The target was UPF0215 protein DRN18_00750 from Candidatus Thermoplasmatota, or possibly one domain of it. Its binding site combined a cluster of acidic residues, loops rich in glycine and aromatic side chains, and a neighboring helix.

Target sequence: MKKQIRILGVDDGPFHFGQKKTIVIGVVMRGNGYLEGVMKREIEIDGRNSTDVLLDMIRKTRHRDQIRVVMLDGIALGGFNVVDIERLYSEGKIPVITITREKPDFELILKTLKIKFPDWEERWSMIKNNKIFEVETSHKPIYVSCKGISLEEAKEIIRVSTIRGVIPEPIRVAHIIASGIVRGESHGKA

Starting minibinder, 63 residues: RRRFNLEPIEYRSMKTSRKIEISLNIYKIFKAEEALENGAPDPEATEERLEKAEDGLEEALNQ

Predicted complex (target, then binder):
């Protein structure tokens, strides 16, 4: 059943200059409606452990055999702690969809990596070949990448999991929970 | 004299150009201030970079 698929949505919490760690929230939802579970991890801000933390989350969740897809809000958590979505798919054995409201500015991303990080080449290697597809919605377009799933199937999963606007519920709910935990009360849009 | 207190500025991952600019300008401010404290070889050039980064941060925060 299309609306009954289980989706793992992931987002990080906000943070401030000087902070070393932030949270990552994963939610397991059926399509656009039923929240089945919430998971929390920590990652290093501007670190290199986001992929391993997400793999651990996927492997240990009681939902692991039911999750059909992982949805991310872009390819980085905790600042520039880049998620290697190829590794996430190949080692996690679950298709990966990434979604952003803005077209990624690869020139600005690369410039920023070179300025901030001695290991910029390794971080860039996880980004540079990521194919981004512009996907029309009833509103403004979104920007999608996929591993282990076709773009057409990804579009269908996005459609059935989106209630209002352009952001699927698993990402929106993960964002709200992360914001609420960090700030005491959630605010702002995913 | 410090134009920004960086600690309360909230930011997130590189999800939008605005968030990237906030993060980049915060970093540039920190590095320029560190260099001035530690005796930058060309303090005038360093202060110019600091001013540009401060302008960039203000612009990004106001978007």
């Amino acid at each position: 059943m299309k609306k009954q698929i289980r989706i793992l949505g992931v987002d990080d919490g906000p943070f401030h200059f000087g902070q070393k760690k932030t949270i990552v929230i994963g939610v397991v939802m059926r399509g656009n409606g039923y929240l089945e579970g919430v998971m929390k991890r920590e990652i290093e801000i501007d670190g290199r452990n986001s992929t391993d933390v997400l793999l651990d989350m996927i492997r240990k969740t009681r939902h692991r055999d039911q999750i059909r897809v992982v949805m991310l809000d872009g390819i980085a958590l905790g600042g520039f702690n880049v998620v290697d979505i190829e590794r996430l798919y190949s080692e996690g054995k679950i298709p990966v969809i990434t979604i952003t409201r803005e077209k990624p500015d690869f020139e600005l991303i690369l410039k920023t990596l070179k300025i901030k990080f001695p290991d910029w080449e390794e971080r860039w290697s996880m980004i540079k070949n990521n194919k981004i597809f512009e996907v029309e919605t009833s509103h403004k377009p979104i920007y999608v990448s996929c591993k282990g799933i076709s773009l057409e199937e990804a579009k269908e999963i996005i459609r059935v999991s989106t209630i209002r606007g352009v952001i699927p519920e698993p990402i929106r709910v993960a964002h709200i929970i992360a914001s609420g935990i960090v700030r005491g009360e959630s605010h702002g849009k995913a | 004299r410090r134009r920004f207190n960086l600690e309360p500025i909230e930011y997130r991952s590189m999800k939008t150009s605005r968030k990237i600019e906030i993060s980049l300008n915060i970093y540039k401010i920190f590095k320029a201030e560190e260099a001035l404290e530690n005796g930058a070889p060309d303090p005038e050039a360093t202060e110019e970079r600091l001013e540009k980064a401060e302008d960039g941060l203000e612009e990004a925060l106001n978007q």

A binder loop ran past target residues Pro14 to Phe17 and presented Arg12, Ser13 and Lys15 to the target's acidic cluster of Asp11, Asp12 and Asp73. The binder's first helix lay against the target helix spanning Leu108 to Lys116. All structures and effects on binding described here were computed, so they are plausible estimates and not measurements. Each design was compared with the baseline, the best design up to that point.

## Design 1: positions 7 and 26

Binder glutamate 7 was mutated to lysine and isoleucine 26 to alanine. Glu7 had only grazed target His16 and Phe17, while Ile26, in the first helix, rested on Phe17. The design was predicted to bind better and became the baseline. Lys7 stayed peripheral, Ala26 still reached Phe17, and binder Arg12 gained contact with target Gly13. These small shifts did not clearly explain the gain.

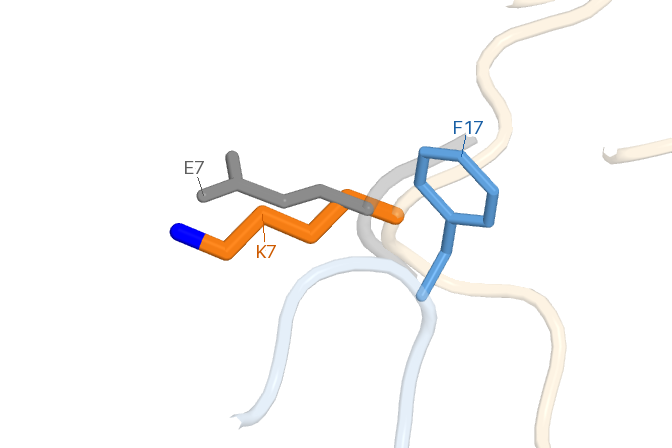
Glutamate 7 to lysine near target Phe17, with the old side chain in gray, the new one in orange and the target in blue. These views use one predicted model apiece and draw its polar contacts as dashes; the discussion ignores those that don't recur across predictions.

## Design 2: positions 8 and 28

Proline 8 to glutamate was paired with lysine 28 to leucine. In the binder loop, Pro8 had skimmed target His16; in the helix, Lys28 touched target Ile115 and sat near Lys111. The calculation favored the pair, and both mutations were carried forward. Glu8 and Leu28 made only marginal contact with the target. Removing a positive charge beside Lys111 may have relieved repulsion, although neither mutation was tested alone.

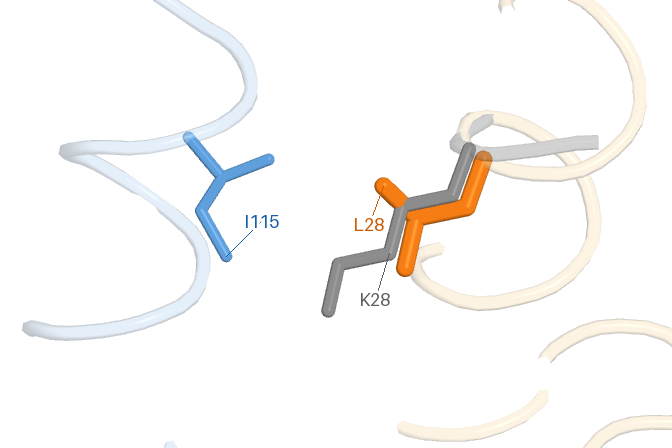
Lysine 28 to leucine beside target Ile115.

## Design 3: position 19

The only mutation was lysine 19 to aspartate, at a binder helix position with no persistent target contact. It was predicted to be beneficial and joined the baseline. Asp19 found no partner either, so any effect was probably indirect. Binder Arg12 exchanged its contacts with target Asp12 and Gly13 for a salt bridge to Asp73, and binder Lys15 gained a hydrogen bond to the backbone of target Ala76.

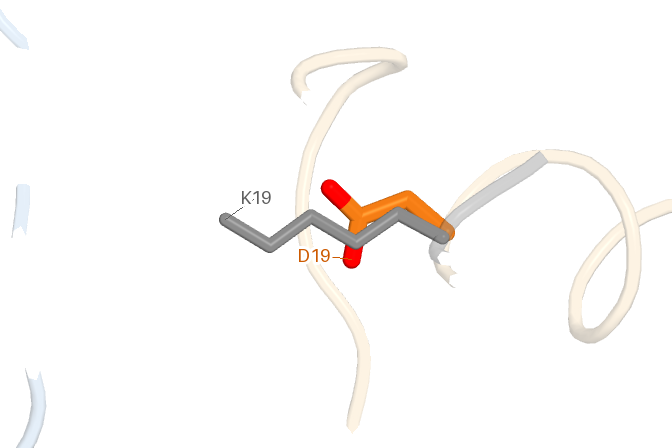
Lysine 19 to aspartate, with no target residue near enough to show.

## Design 4: positions 11 and 26

This design combined tyrosine 11 to glutamate with alanine 26 to phenylalanine. Binder Tyr11 had lain across target Phe15, His16 and Phe17, and Ala26 also touched Phe17. The combination was predicted to bind worse and was dropped. Glu11 kept its backbone hydrogen bond and packing with Phe15 but lost His16 and Phe17, while Phe26 still met Phe17. A short, charged side chain probably covered this aromatic patch poorly.

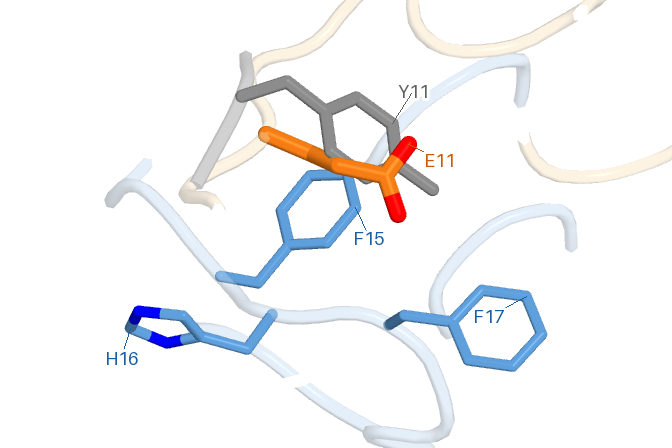
Tyrosine 11 to glutamate against target Phe15, His16 and Phe17.

## Design 5: positions 11 and 12

Tyrosine 11 was changed to methionine and arginine 12 to isoleucine. Next to Tyr11 on the aromatic patch, binder Arg12 had formed salt bridges with target Asp11 and Asp73, touched Pro14 and hydrogen-bonded to the Lys189 backbone. The predicted effect was neutral, so the baseline stood. Met11 held on to target Phe15 and Phe17, whereas Ile12 retained only Pro14. The arginine's salt bridges appeared dispensable, unless methionine offset their loss.

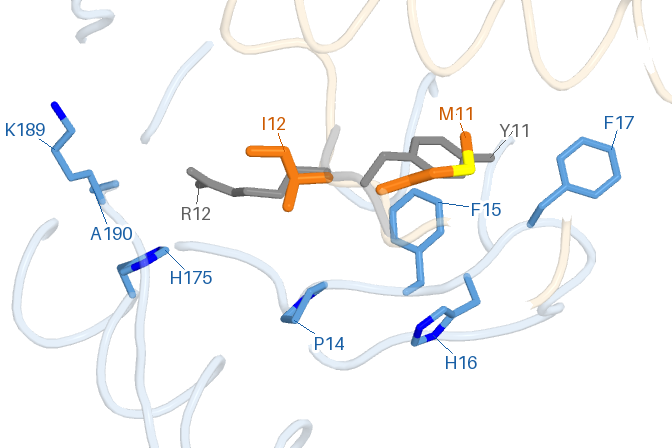
Tyrosine 11 to methionine and arginine 12 to isoleucine, with target Pro14 to Phe17 and Lys189.

## Design 6: positions 21 and 27

The binder helix received glutamate 21 to methionine and tyrosine 27 to arginine. Glu21 had leaned on target Leu108, and Tyr27 on Ile115 and Lys116. This design was disfavored by the calculation. Met21 preserved the Leu108 contact, but Arg27 lost Ile115, whose backbone now bonded to binder Lys31. Trading an aromatic ring for a positive charge beside target Lys116 was the likelier cost.

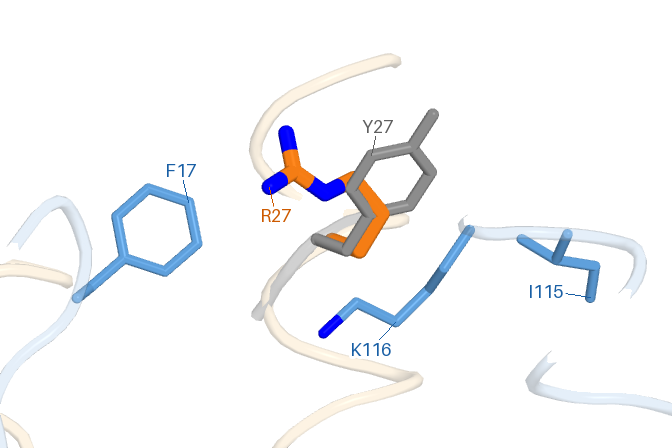
Tyrosine 27 to arginine near target Phe17, Ile115 and Lys116.

## Design 7: positions 15 and 24

Lysine 15 to asparagine came with leucine 24 to lysine. Binder Lys15 had made salt bridges to target Asp11 and Asp12 and bonded to the backbones of Asp73 and Ala76; Leu24 sat on target Thr112 and Ile115. The design was predicted to bind about as well and was not adopted. Asn15 kept only the Asp73 hydrogen bond, and Lys24 maintained the packing despite nearby target Lys111. New hydrogen bonds from binder Arg12 and Met14 to the target backbone may have compensated.

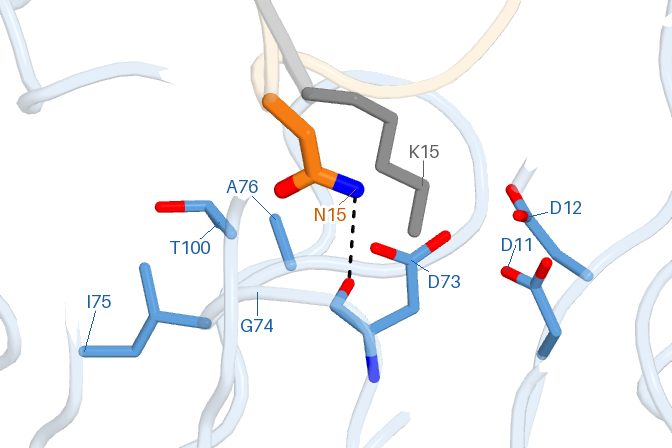
Lysine 15 to asparagine among target Asp11, Asp12, Asp73 and Ala76.

## Design 8: positions 12 and 17

Arginine 12 was mutated to proline and serine 17 to alanine. Binder Arg12 had reached the acidic cluster and target Pro14, while the Ser17 backbone bonded to target Glu102. Together the mutations were predicted to be deleterious. Pro12 had no lasting contact, Ala17 lost the Glu102 bond, and binder Ser13 lost its hydrogen bonds to target Gly78 and Gly79. Proline restricts backbone geometry and may have pulled the neighboring serine out of place.

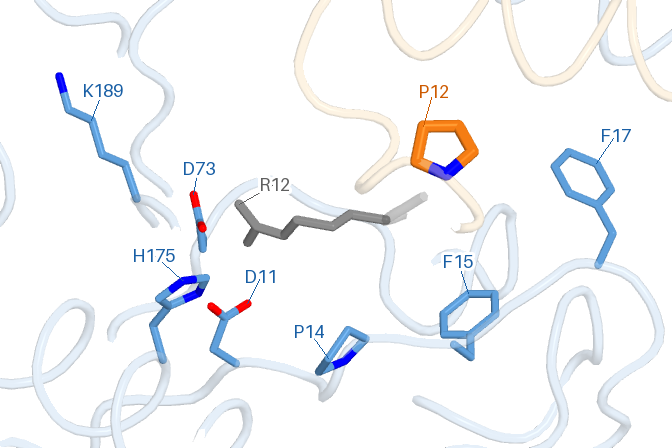
Arginine 12 to proline, with target Asp11, Pro14, Asp73 and Lys189.

## Design 9: positions 10 and 16

The loop mutations here were glutamate 10 to glutamine and threonine 16 to serine. Binder Glu10 had touched target Pro14 and His16 and formed a salt bridge with Arg183; Thr16 rested against target Glu102. The calculation showed no clear preference, leaving the baseline unchanged. Gln10 hydrogen-bonded to Arg183 and added target Phe15, while Ser16 scarcely reached Glu102. An uncharged polar partner seemed adequate for Arg183.

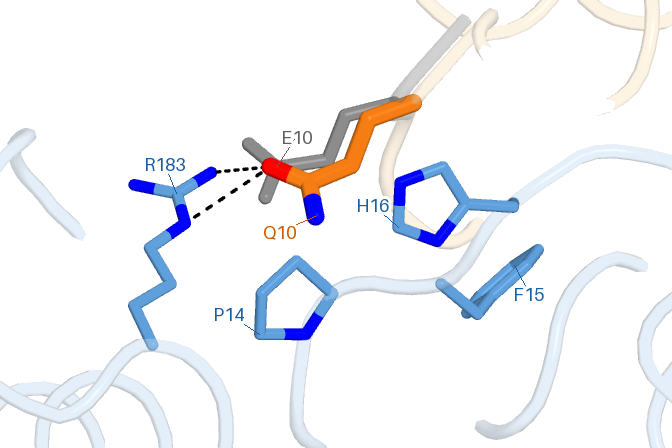
Glutamate 10 to glutamine beside target Pro14, Phe15, His16 and Arg183.

## Design 10: positions 15 and 30

Lysine 15 to histidine was combined with phenylalanine 30 to isoleucine. Binder Lys15 had paired with target Asp11 and Asp12, and Phe30, on the helix, met target Phe17. Binding was predicted to be worse. His15 kept the hydrogen bonds to the target backbone but not the salt bridges, binder Arg12 lost its bridge to target Asp73, and Ile30 fell away from Phe17. Lost charge pairing or lost aromatic packing could each have been responsible.

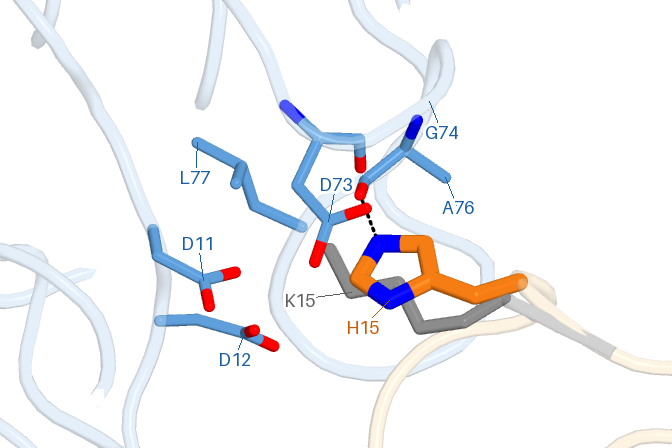
Lysine 15 to histidine facing target Asp11, Asp12, Asp73 and Ala76.

## Design 11: positions 12 and 27

This design changed arginine 12 to histidine and tyrosine 27 to glutamate. Binder Arg12 had bridged target Asp11 and Asp73, and Tyr27 covered target Ile115 and Lys116. The calculation disfavored the result. His12 gave up the salt bridges and hydrogen-bonded to target Arg183, while Glu27 kept Lys116 but lost Ile115. Since design 5 had tolerated losing those bridges, the missing ring at position 27 was a plausible cause.

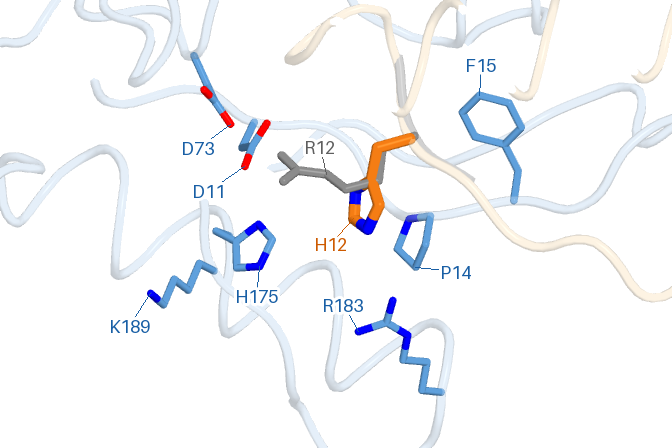
Arginine 12 to histidine near target Asp11, Pro14, Asp73 and Arg183.

## Design 12: positions 15 and 23

Lysine 15 was changed to glutamine and serine 23 to glutamate. Binder Lys15 had occupied the acidic cluster, and Ser23, in the helix, hydrogen-bonded to target Lys116. The pair was predicted to be deleterious. Gln15 made no salt bridges, and binder Arg12 lost its bridge to target Asp73. Glu23 paired with Lys116 and touched target Phe80, but also approached Asp46. That repulsion may have added to the losses at the cluster.

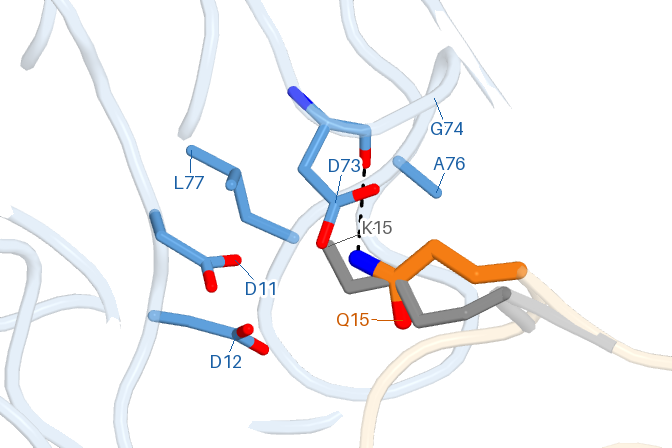
Lysine 15 to glutamine, with target Asp11, Asp12, Asp73 and Ala76.

## Design 13: position 27

Tyrosine 27 to phenylalanine removed just the hydroxyl from the binder ring lying on target Ile115 and Lys116. The mutation was predicted to be neutral, and tyrosine was retained. Phe27 made the same contacts, which suggested that the ring did the useful work here.

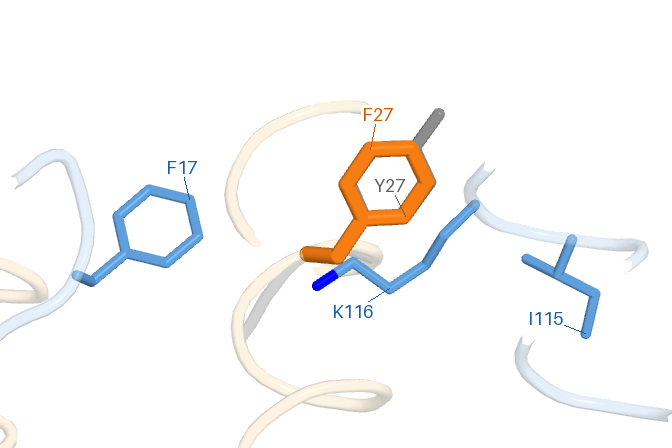
Tyrosine 27 to phenylalanine beside target Phe17, Ile115 and Lys116.

## Design 14: positions 13 and 30

Serine 13 to isoleucine accompanied phenylalanine 30 to valine. Binder Ser13 had nestled against target Leu77, hydrogen-bonding to Asp12 and the backbones of Gly78 and Gly79; Phe30 touched target Phe17. The design was predicted to bind far worse. Val30 still reached Phe17, but Ile13 lost the serine's hydrogen bonds and lay against target Phe15, Gly79 and Phe80. A branched, nonpolar side chain probably could not satisfy this tight polar niche.

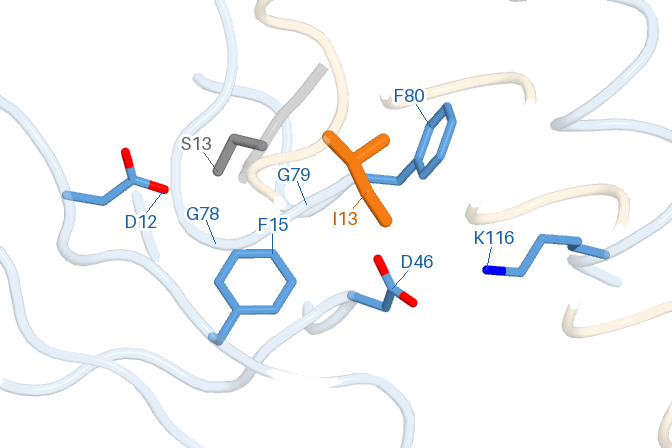
Serine 13 to isoleucine among target Asp12, Phe15, Gly78, Gly79 and Phe80.

## Design 15: positions 10 and 13

Glutamate 10 was mutated to serine and serine 13 to tyrosine. Binder Glu10 had contacted target Pro14, His16 and Arg183, while Ser13 bonded to target Asp12 and the glycine loop. The mutations were disfavored by the calculation. Ser10 retained only His16. Tyr13 touched target Phe15, Asp46, Gly79 and Phe80 without restoring the hydrogen bonds, presumably because its hydroxyl sat too far from the binder backbone.

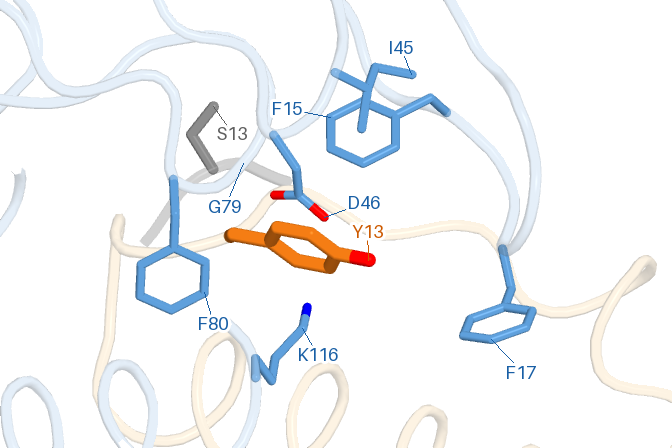
Serine 13 to tyrosine against target Phe15, Asp46, Gly79 and Phe80.

## Design 16: positions 11 and 13

Tyrosine 11 to isoleucine was paired with serine 13 to arginine. The old binder residues had engaged the target's aromatic patch and glycine loop, respectively. The predicted effect was deleterious. Ile11 held only target Phe15. Arg13 traded the serine's hydrogen bonds for a salt bridge to target Asp73, while binder Arg12 lost its own bridges. The adjacent arginines may have competed for the acidic cluster.

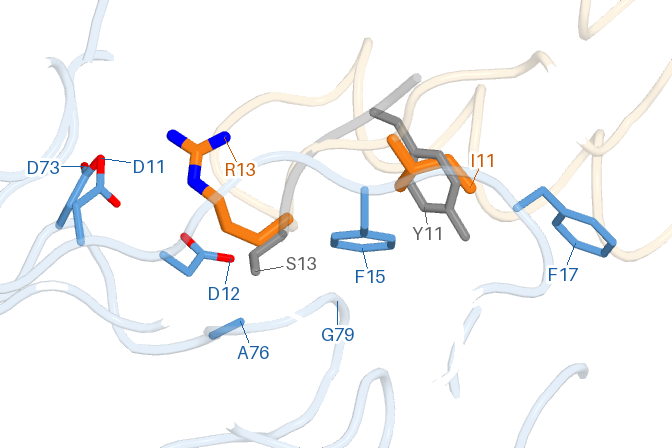
Serine 13 to arginine and tyrosine 11 to isoleucine, with target Asp12, Phe15, Phe17 and Asp73.

## Design 17: positions 13 and 17

Serine 13 to tyrosine was tried with serine 17 to arginine. Binder Ser13 had bonded to the target's glycine loop, and Ser17, at the start of the helix, to target Glu102. This design was predicted to bind worse. Arg17 kept that backbone bond, added a salt bridge to target Asp105 and touched Leu108. These gains apparently did not make up for the hydrogen bonds that Tyr13 again lacked.

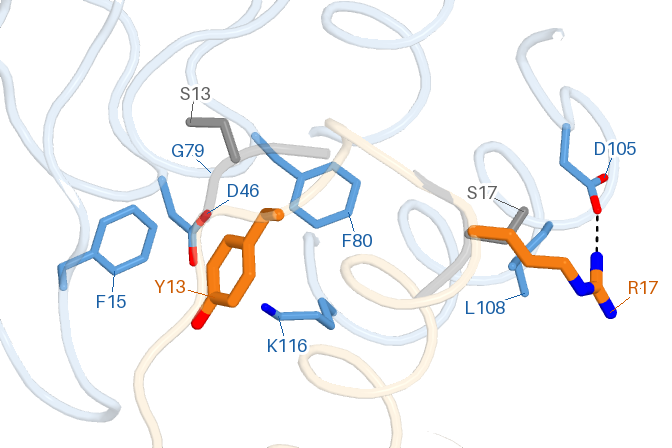
Serine 13 to tyrosine and serine 17 to arginine, with target Gly79, Phe80, Asp105 and Leu108.

## Design 18: positions 6 and 15

Leucine 6 was changed to valine and lysine 15 to tyrosine. In the binder loop, Leu6 had touched target Phe17, and Lys15 had engaged the acidic cluster. The calculation disfavored the pair. Val6 still met Phe17, but Tyr15 merely rested on target Asp73 without polar bonds, and binder Arg12 also lost its salt bridges. The bulky ring likely disturbed the surrounding polar network.

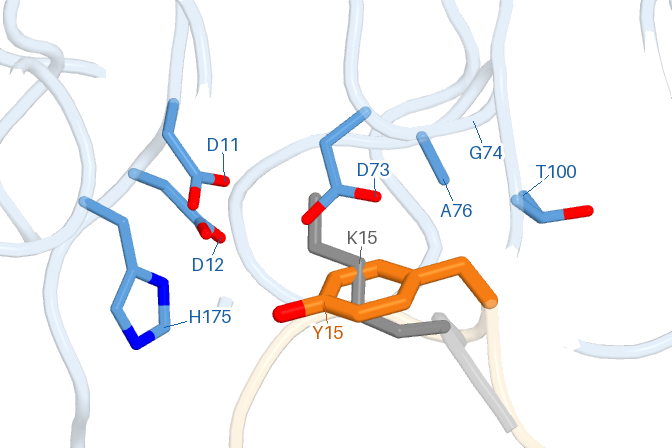
Lysine 15 to tyrosine near target Asp11, Asp12, Asp73 and Ala76.

## The best design

Design 3 was best overall, with a confidently modelled interface, and was predicted to bind far better than the starting binder. It carried glutamate 7 to lysine, proline 8 to glutamate, lysine 19 to aspartate, isoleucine 26 to alanine and lysine 28 to leucine.

Final sequence: RRRFNLKEIEYRSMKTSRDIEISLNAYLIFKAEEALENGAPDPEATEERLEKAEDGLEEALNQ

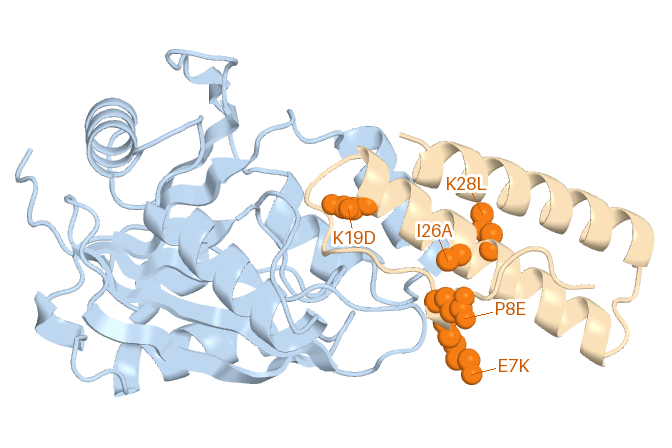
The final complex, with the target in pale blue, the binder in pale orange and the mutated side chains as orange spheres.

## What the target wanted

The predictions favored preserving the binder's central loop and adjusting its surroundings, where the gains included removing a positive charge near target Lys111. The most consistent preference was for small, hydrogen-bonding Ser13 against target Asp12, Gly78 and Gly79. Every design with a larger residue there was disfavored, although each carried a second mutation.

At binder position 15, lysine suited the acidic cluster; a design with asparagine was tolerated, unlike those with histidine, glutamine or tyrosine. Position 11 appeared to need a side chain that reached target Phe17, such as tyrosine or methionine, and position 27 an aromatic ring against target Ile115. Glutamate or glutamine served at position 10, and arginine or isoleucine at 12. Binder Met14 and Ile20 made hydrophobic contacts but were never varied, and Phe30 was never changed alone.

The calculations argued against bulk at position 13, proline at 12, and charged replacements for the rings at 11 and 27. New salt bridges elsewhere did not rescue predicted binding once the hydrogen bonds of binder Ser13 were gone.